Designing a minibinder for a Fibrobacter IrrE-like domain

The target is an IrrE N-terminal-like domain-containing protein from Fibrobacter, possibly just one domain of it.

Target sequence: MPDIKECGWGKAVIRSVANKVREVSGFNPKETVDFKGIVEIFGGKVSEDKDVFFGDTIDVRGKLDFTIKLHPLATTERQRFTLAHELGHYFLHSRQGDKPLQAFRLGTSMAEQEANYFAAELLMPESMFREDFNSLSNDLDQDGKISRMAQMYHVSFTAASVRLSSLGLL

The site is broad and mostly helical. The 75-residue binder lays its first two helices against one face and its fourth against another, with a long acidic loop leading into that fourth helix.

Starting binder: QRDYRYLLRNASKLPRSVREAALDEVFDFQDKIEEAEARGPAAARAFLGISEDEEEDEEDELWNRYYNGELDDFQ

The predicted pose of the binder on its target:
């Protein structure tokens, strides 16, 4: 079983890579777009596989040849985060497609942390997310603000809550 | 070619050369990061425009619990 080894880059470096991926793909996280298309721009494929226990796996076979498998019963928001997480493994851990990967959450905890942070930055960019949160009406209570951010960025309430906490905004 | 909505809706129809160029732009950026880091962490930070005071946030456990489905079932 292949191990996913962490890349060892700090969070600011990983953020810069996520920003570059967003720039190159033209992805706008606030718009209603088929996130599977981002995977396909980079030559990957998305498939459904009911036998993945958490709906998060990637199989990298080469530079333009990788597949991300999703559990068909996961919510759209969960699938979106899973796709971003697996793109993190592709860009951070596959050595530009030269290292075969097959991830079933069996990578090191550090590699998983890097992929999670990459996903958070890709879907909820720090500067955009902070600016939008600070622009919300003060008439909303905290849960209302979290809900508005989740809706705006097409992520779950829980994911938006984690992001806001991590940015020190809660 | 910069209409990202068309691009994203039709990504599987893009020529291989367009998709390879997209990857190469990201990979070239990563190569420059690696080259700068070979000269030292300060050079990599300078290349990326990163402050020396970048925080070491302990958020990693929270994201790990979220991704593993351990935080809650709310959607």
């Amino acid at each position: 079983m292949p191990d996913i080894k962490e890349c060892g880059w700090g969070k600011a470096v990983i953020r810069s890579v996520a920003n570059k991926v967003r720039e190159v793909s033209g992805f706008n996280p606030k718009e209603t777009v088929d996130f599977k298309g981002i995977v396909e721009i980079f030559g990957g494929k998305v498939s459904e596989d009911k036998d993945v226990f958490f709906g998060d796996t990637i199989d990298v076979r080469g530079k333009l040849d990788f597949t991300i498998k999703l559990h068909p019963l996961a919510t759209t928001e969960r699938q979106r985060f899973t796709l971003a997480h697996e793109l993190g493994h592709y860009f951070l851990h596959s050595r530009q497609g030269d290292k075969p990967l097959q991830a079933f959450r069996l990578g090191t905890s550090m590699a998983e942390q890097e992929a999670n942070y990459f996903a958070a930055e890709l879907l909820m960019p720090e500067s955009m997310f902070r600016e939008d949160f600070n622009s919300l009406s003060n008439d909303l209570d905290q849960d209302g603000k979290i809900s508005r951010m989740a809706q705006m960025y097409h992520v779950s309430f829980t994911a938006a809550s984690v992001r806001l906490s991590s940015l020190g905004l809660l | 070619q910069r209409d990202y909505r068309y691009l994203l809706r039709n990504a599987s129809k893009l020529p291989r050369s367009v998709r390879e160029a997209a990857l190469d732009e990201v990979f070239d950026f990563q190569d420059k990061i690696e080259e700068a880091e070979a000269r030292g962490p300060a050079a990599a930070r300078a290349f990326l425009g990163i402050s020396e005071d970048e925080e070491e946030d302990e958020e990693d456990e929270l994201w790990n619990r979220y991704y593993n489905g351990e935080l809650d079932d709310f959607q």

All structures here are computed, and each swap's effect is inferred from how favorable the predicted interface looks, never measured. Every swap is made in the binder, on the current lead, meaning the best design so far.

1. Problem: Asparagine 64, in helix 4, only grazes target Asn116. Should asparagine 64 to glutamate be considered a predicted downgrade? Solution: No, essentially a lateral move. The longer glutamate reaches target Thr108 and hydrogen-bonds to Gln113, but such polar contacts may gain little over contact with water.

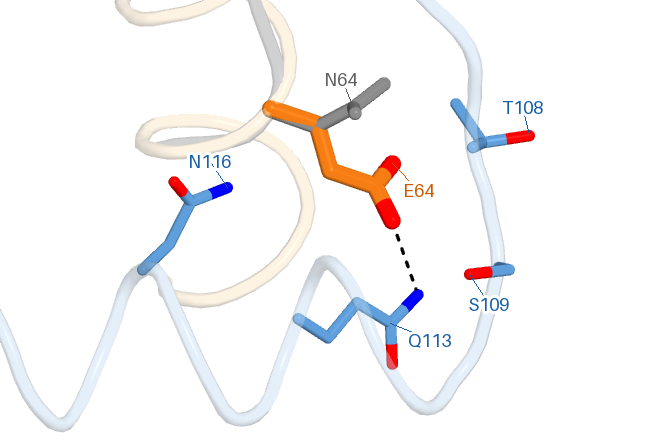
Asparagine 64 to glutamate near target Thr108, Gln113 and Asn116, with the old side chain gray, the new one orange and target residues blue. Each close-up shows one of several predicted models, with close polar atoms joined by dashes; only those that persist from model to model count as bonds in the text.

2. Problem: Asparagine 68, also in helix 4, hydrogen-bonds to target Arg105. Does asparagine 68 to aspartate reduce predicted affinity? Solution: No, it stays about the same. Aspartate makes a salt bridge to that arginine, while the backbone of binder Tyr67 loses its bond to it, perhaps an even trade.

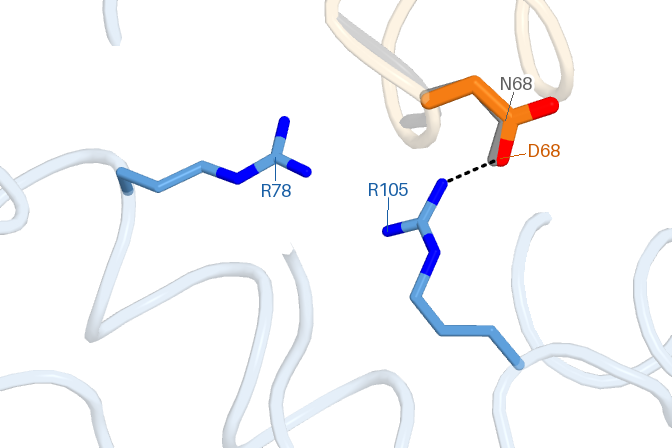
Asparagine 68 to aspartate, with target Arg78 and Arg105.

3. Problem: Glutamine 30, in helix 2, rests on target Trp9 and Val17 and hydrogen-bonds to the Phe91 backbone. Does glutamine 30 to methionine disrupt the modelled association? Solution: No, it is essentially unaffected. Methionine gives up the bond but adds packing on target Phe91 and Leu92, which probably compensates.

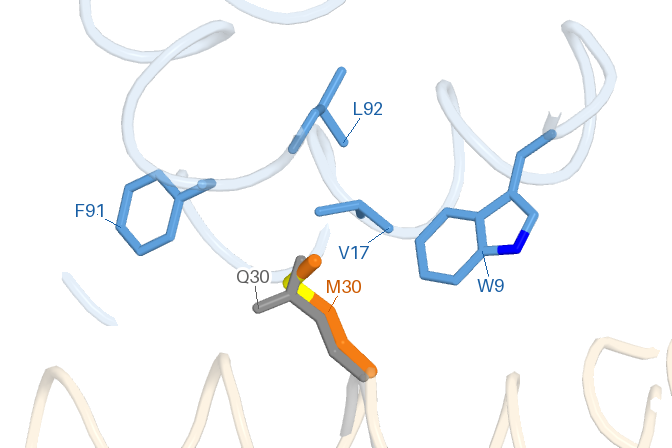
Glutamine 30 to methionine among target Trp9, Val17, Phe91 and Leu92.

4. Problem: Take the same glutamine, with the same contacts. By our best estimate, does glutamine 30 to tyrosine strengthen, weaken or preserve binding? Solution: It weakens it, by this prediction. Tyrosine keeps those contacts and adds target Arg95, but binder Leu23 leaves target Phe91, and binder Glu20 loses its salt bridge to target Lys63. The rigid ring may nudge the helix out of place.

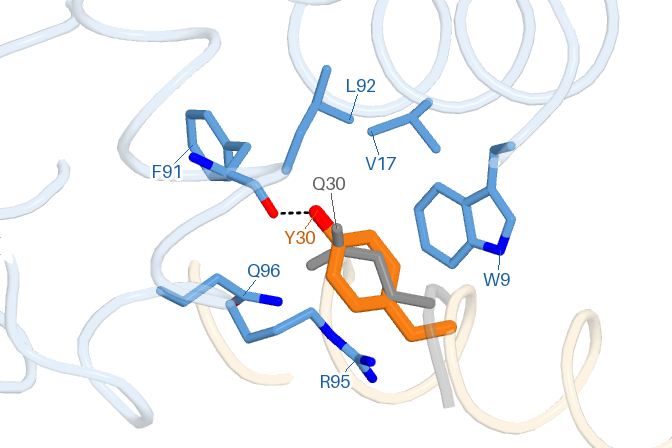
Glutamine 30 to tyrosine, with target Trp9, Val17, Phe91 and Arg95.

5. Problem: Glutamate 58, in the acidic loop, has no lasting contact with the target. Is glutamate 58 to proline a predicted downgrade? Solution: No, an upgrade, and this design becomes the current lead. Proline nestles against target Ile14, Met110, Glu114 and Tyr117. Binder Glu56 now bonds to target Lys11 through both backbone and side chain, while binder Asp60 loses its salt bridge there. Proline likely helps by covering a largely nonpolar patch and stiffening the loop.

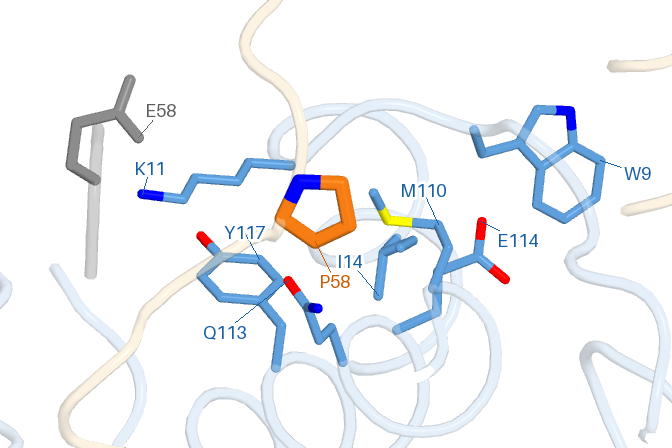
Glutamate 58 to proline near target Ile14, Met110, Glu114 and Tyr117, with the old binder overlaid on the new pose.

6. Problem: Glutamate 55, in the same loop, also lacks a steady partner. Does glutamate 55 to asparagine reduce predicted affinity? Solution: No, it leaves it about as is, so the swap is not kept. Asparagine touches target Gly10 and Ala12 and hydrogen-bonds to the backbone of Lys11, Ala12 and Val13. Binder Glu56 loses its salt bridge to target Lys11, possibly offsetting the gain.

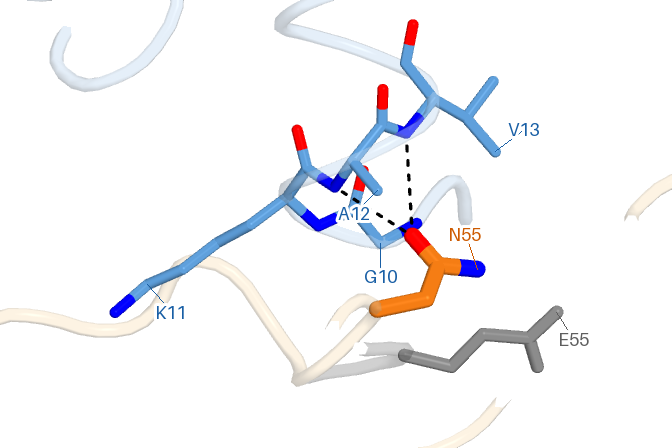
Glutamate 55 to asparagine beside target Gly10, Lys11, Ala12 and Val13.

7. Problem: In helix 2, alanine 22 touches target Phe42, and phenylalanine 27 lies against target Lys63, Tyr90, Phe91 and Gln96. Loop aspartate 57 brushes target Lys11. Do alanine 22 to valine, phenylalanine 27 to leucine and aspartate 57 to proline together disrupt the modelled association? Solution: Yes, it is disrupted. Valine adds target Val24, proline still only brushes Lys11, and leucine retains just Gln96. Lost aromatic packing is a plausible cause, though no swap is isolated.

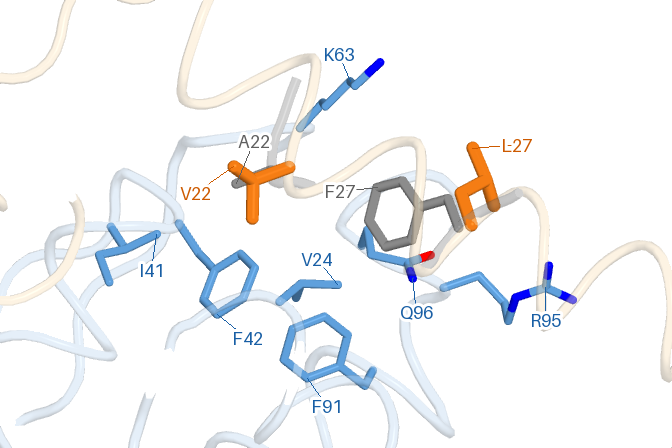
Phenylalanine 27 to leucine and alanine 22 to valine, with target Val24, Phe42, Phe91 and Gln96.

8. Problem: Phenylalanine 27 still lies against target Lys63, Tyr90, Phe91 and Gln96 in the current lead. Would phenylalanine 27 to glutamate strengthen, weaken or preserve predicted binding? Solution: It weakens it, by this estimate. The packing disappears and the new carboxylate sits near target Asp98. Repulsion between like charges probably compounds the lost contact.

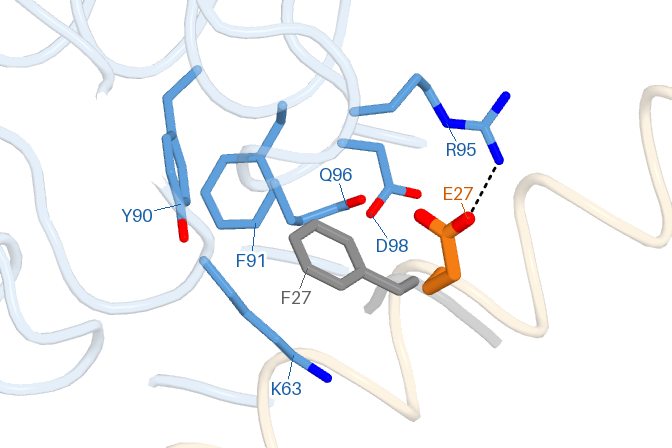
Phenylalanine 27 to glutamate, with target Lys63, Tyr90, Phe91 and Asp98.

9. Problem: Glutamate 34, in helix 2, skims target Trp9, while alanine 44, in helix 3, and loop glutamate 55 have no steady contacts. Is combining glutamate 34 to arginine, alanine 44 to leucine and glutamate 55 to asparagine a predicted downgrade? Solution: No, an upgrade, and all three enter the current lead. Arginine lies on target Trp9 and hydrogen-bonds to the Cys7 backbone, leucine grazes Val13, and asparagine again binds the backbone from Lys11 to Val13. Nearby, binder Asp31 gains a salt bridge to target Arg95. Asparagine alone made little difference, so the gain presumably needs at least one of its companions.

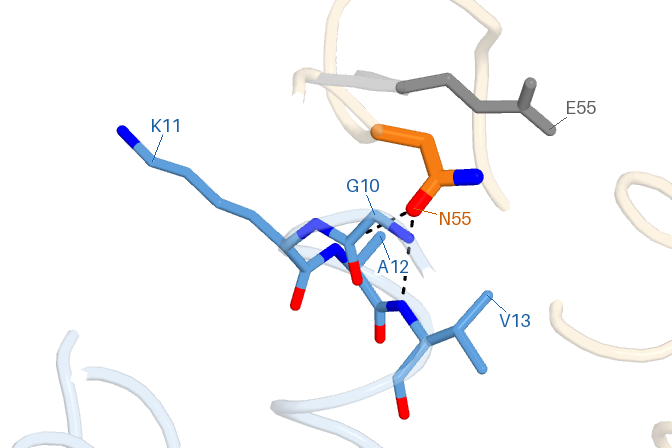
Glutamate 55 to asparagine, with target Gly10, Lys11, Ala12 and Val13.

10. Problem: Tyrosine 67, in helix 4, contacts target Phe81, His85 and Asn116, hydrogen-bonds to Glu86, and bonds through its own backbone to Arg78. Does tyrosine 67 to alanine reduce predicted affinity? Solution: No, it is about unchanged. Alanine loses target His85 and Glu86 but keeps the rest, and binder Trp63 gains a bond to the target Asn116 backbone. The ring appears dispensable.

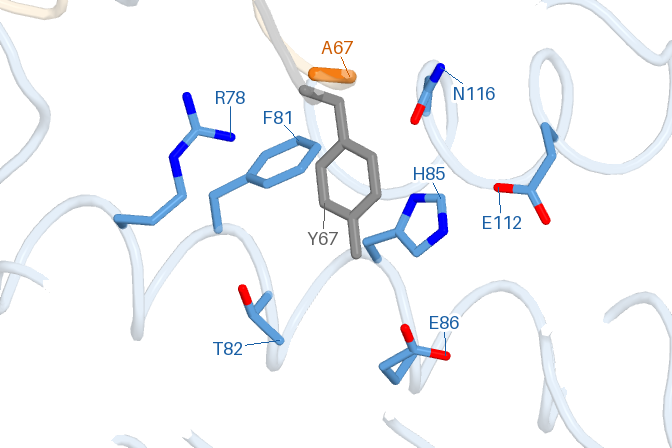
Tyrosine 67 to alanine, with target Arg78, Phe81, His85, Glu86 and Asn116.

11. Problem: Glutamine 30 and tyrosine 67 sit as before, and asparagine 55 holds the target backbone around Ala12. Do glutamine 30 to methionine, asparagine 55 to aspartate and tyrosine 67 to alanine disrupt the modelled association? Solution: No, it is largely unaffected. Methionine packs on target Phe91, alanine stays on Phe81, and aspartate loses the backbone bonds. A new salt bridge from binder Asp73 to target Arg78 may compensate, or those bonds may matter little.

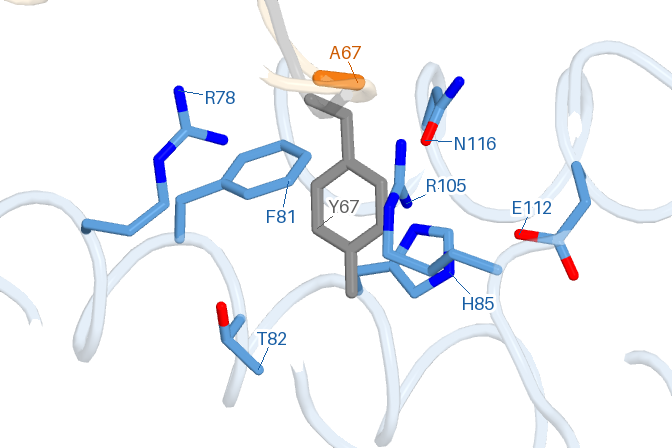
Tyrosine 67 to alanine, with target Arg78, Phe81, Arg105 and Asn116.

12. Problem: Phenylalanine 74, in helix 5, makes no steady target contact. Would phenylalanine 74 to aspartate strengthen, weaken or preserve predicted binding? Solution: It preserves it, by this estimate. Aspartate merely brushes target Thr75 and Ser156, so the position is probably too peripheral to matter.

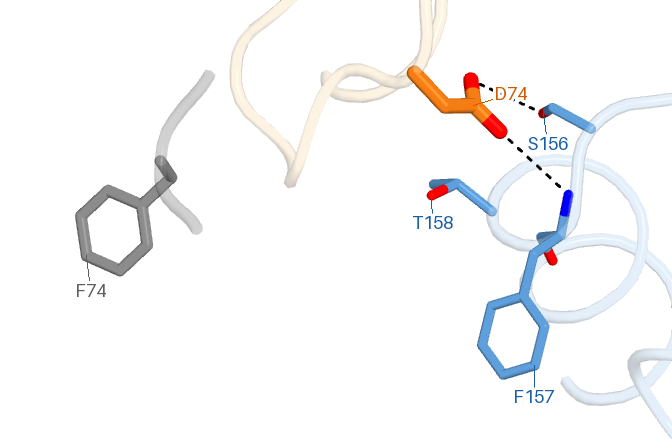
Phenylalanine 74 to aspartate near target Ser156, Phe157 and Thr158, with the old binder overlaid on the new pose.

13. Problem: Glutamine 1 has no steady partner, serine 12 in helix 1 grazes target Glu40, and tyrosine 67 reaches target His85 and Glu86. Is combining glutamine 1 to lysine, serine 12 to arginine and tyrosine 67 to serine a predicted downgrade? Solution: No, essentially a lateral move. Lysine stays free, arginine leans on target Glu40, and serine hydrogen-bonds to Asn116 while keeping Phe81 and the bond to Arg78. Again a small residue seems sufficient at 67.

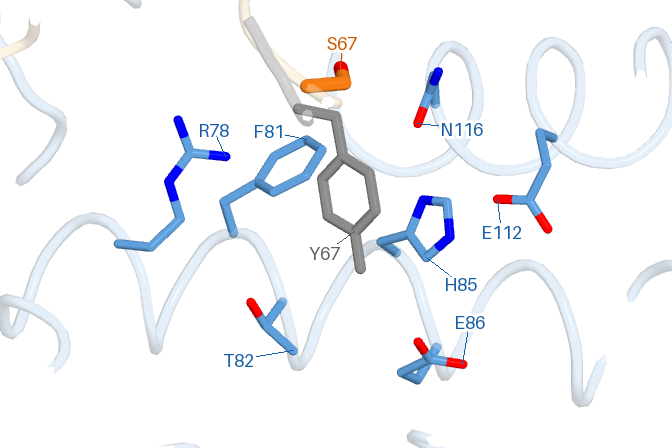
Tyrosine 67 to serine, with target Arg78, Phe81, Glu86 and Asn116.

14. Problem: In helix 2, glutamate 20 touches target Leu64 and salt-bridges to Lys63. Phenylalanine 27 now contacts target Tyr90, Phe91 and Arg95, and glutamine 30 bonds to the Phe91 backbone. Do glutamate 20 to leucine, phenylalanine 27 to glutamine and glutamine 30 to methionine reduce predicted affinity? Solution: No, it stays about level. Leucine keeps the packing without the salt bridge, the new glutamine hydrogen-bonds to target Gln96, and methionine packs on Phe91. These may make up for the missing ring, though the contacts don't settle why this design differs from the leucine 27 one.

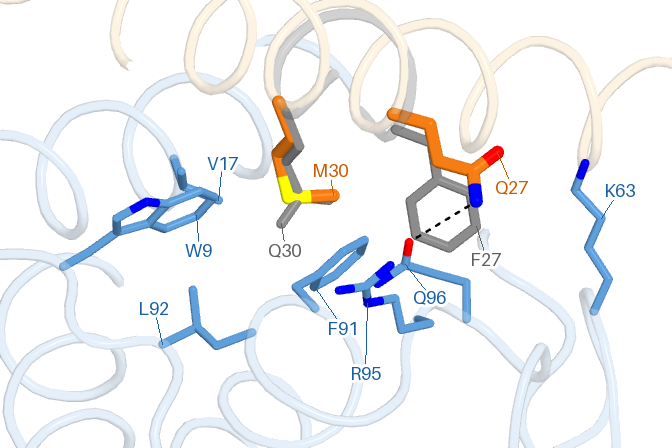
Glutamine 30 to methionine and phenylalanine 27 to glutamine, with target Trp9, Val17, Phe91 and Gln96.

15. Problem: Glutamine 30 still rests on target Trp9 and Val17 and bonds to the Phe91 backbone. Does glutamine 30 to methionine, alone on the current lead, disrupt the modelled association? Solution: No, it is essentially unaffected. Packing on target Phe91 once more seems a fair exchange for the hydrogen bond.

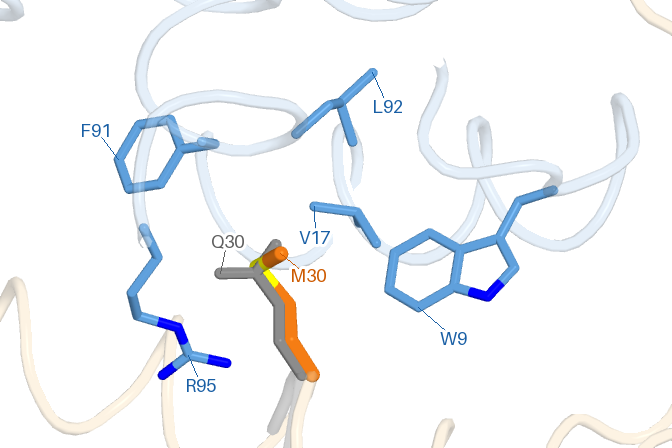
Glutamine 30 to methionine, with target Trp9, Val17 and Phe91.

The overall best is design 9, with a confidently modelled interface predicted to be far better than the starting one. It carries glutamate 58 to proline, glutamate 34 to arginine, alanine 44 to leucine and glutamate 55 to asparagine.

Final binder: QRDYRYLLRNASKLPRSVREAALDEVFDFQDKIREAEARGPAALRAFLGISEDENEDPEDELWNRYYNGELDDFQ

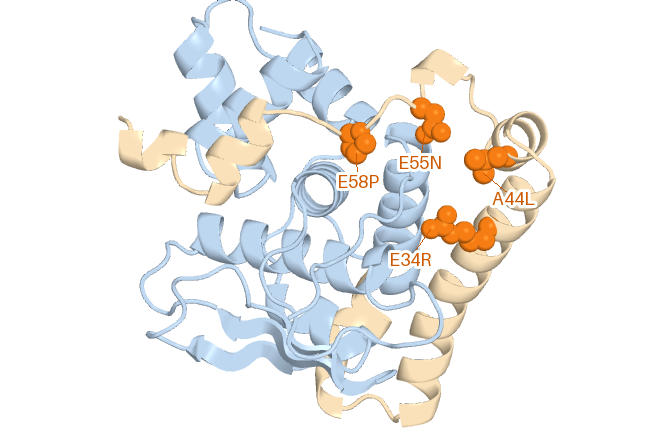
The whole final complex, with the target pale blue, the binder pale orange and side chains changed from the start as orange spheres.

What does this target want? The models rest on nonpolar anchors: binder Leu8, Leu23 and Val26 along target Ile41, Phe42 and Phe91, and binder Trp63 and Tyr66 around target Phe81 and Ala159. None was swapped, so their importance is inferred from contacts.

The predictions most clearly favor proline at binder position 58, against target Ile14 and Tyr117. They also favor Arg34, Leu44 and Asn55 as a set, around target Trp9 to Val13. Position 30 suits a flexible glutamine or methionine, and phenylalanine is the safest choice at 27, although glutamine is tolerated in combination. Position 67 accepts small residues, and the polar swaps at 64, 68 and 74 change little. The predictions argue against tyrosine at 30, a negative charge at 27 near target Asp98, and the combination of Val22, Leu27 and Pro57.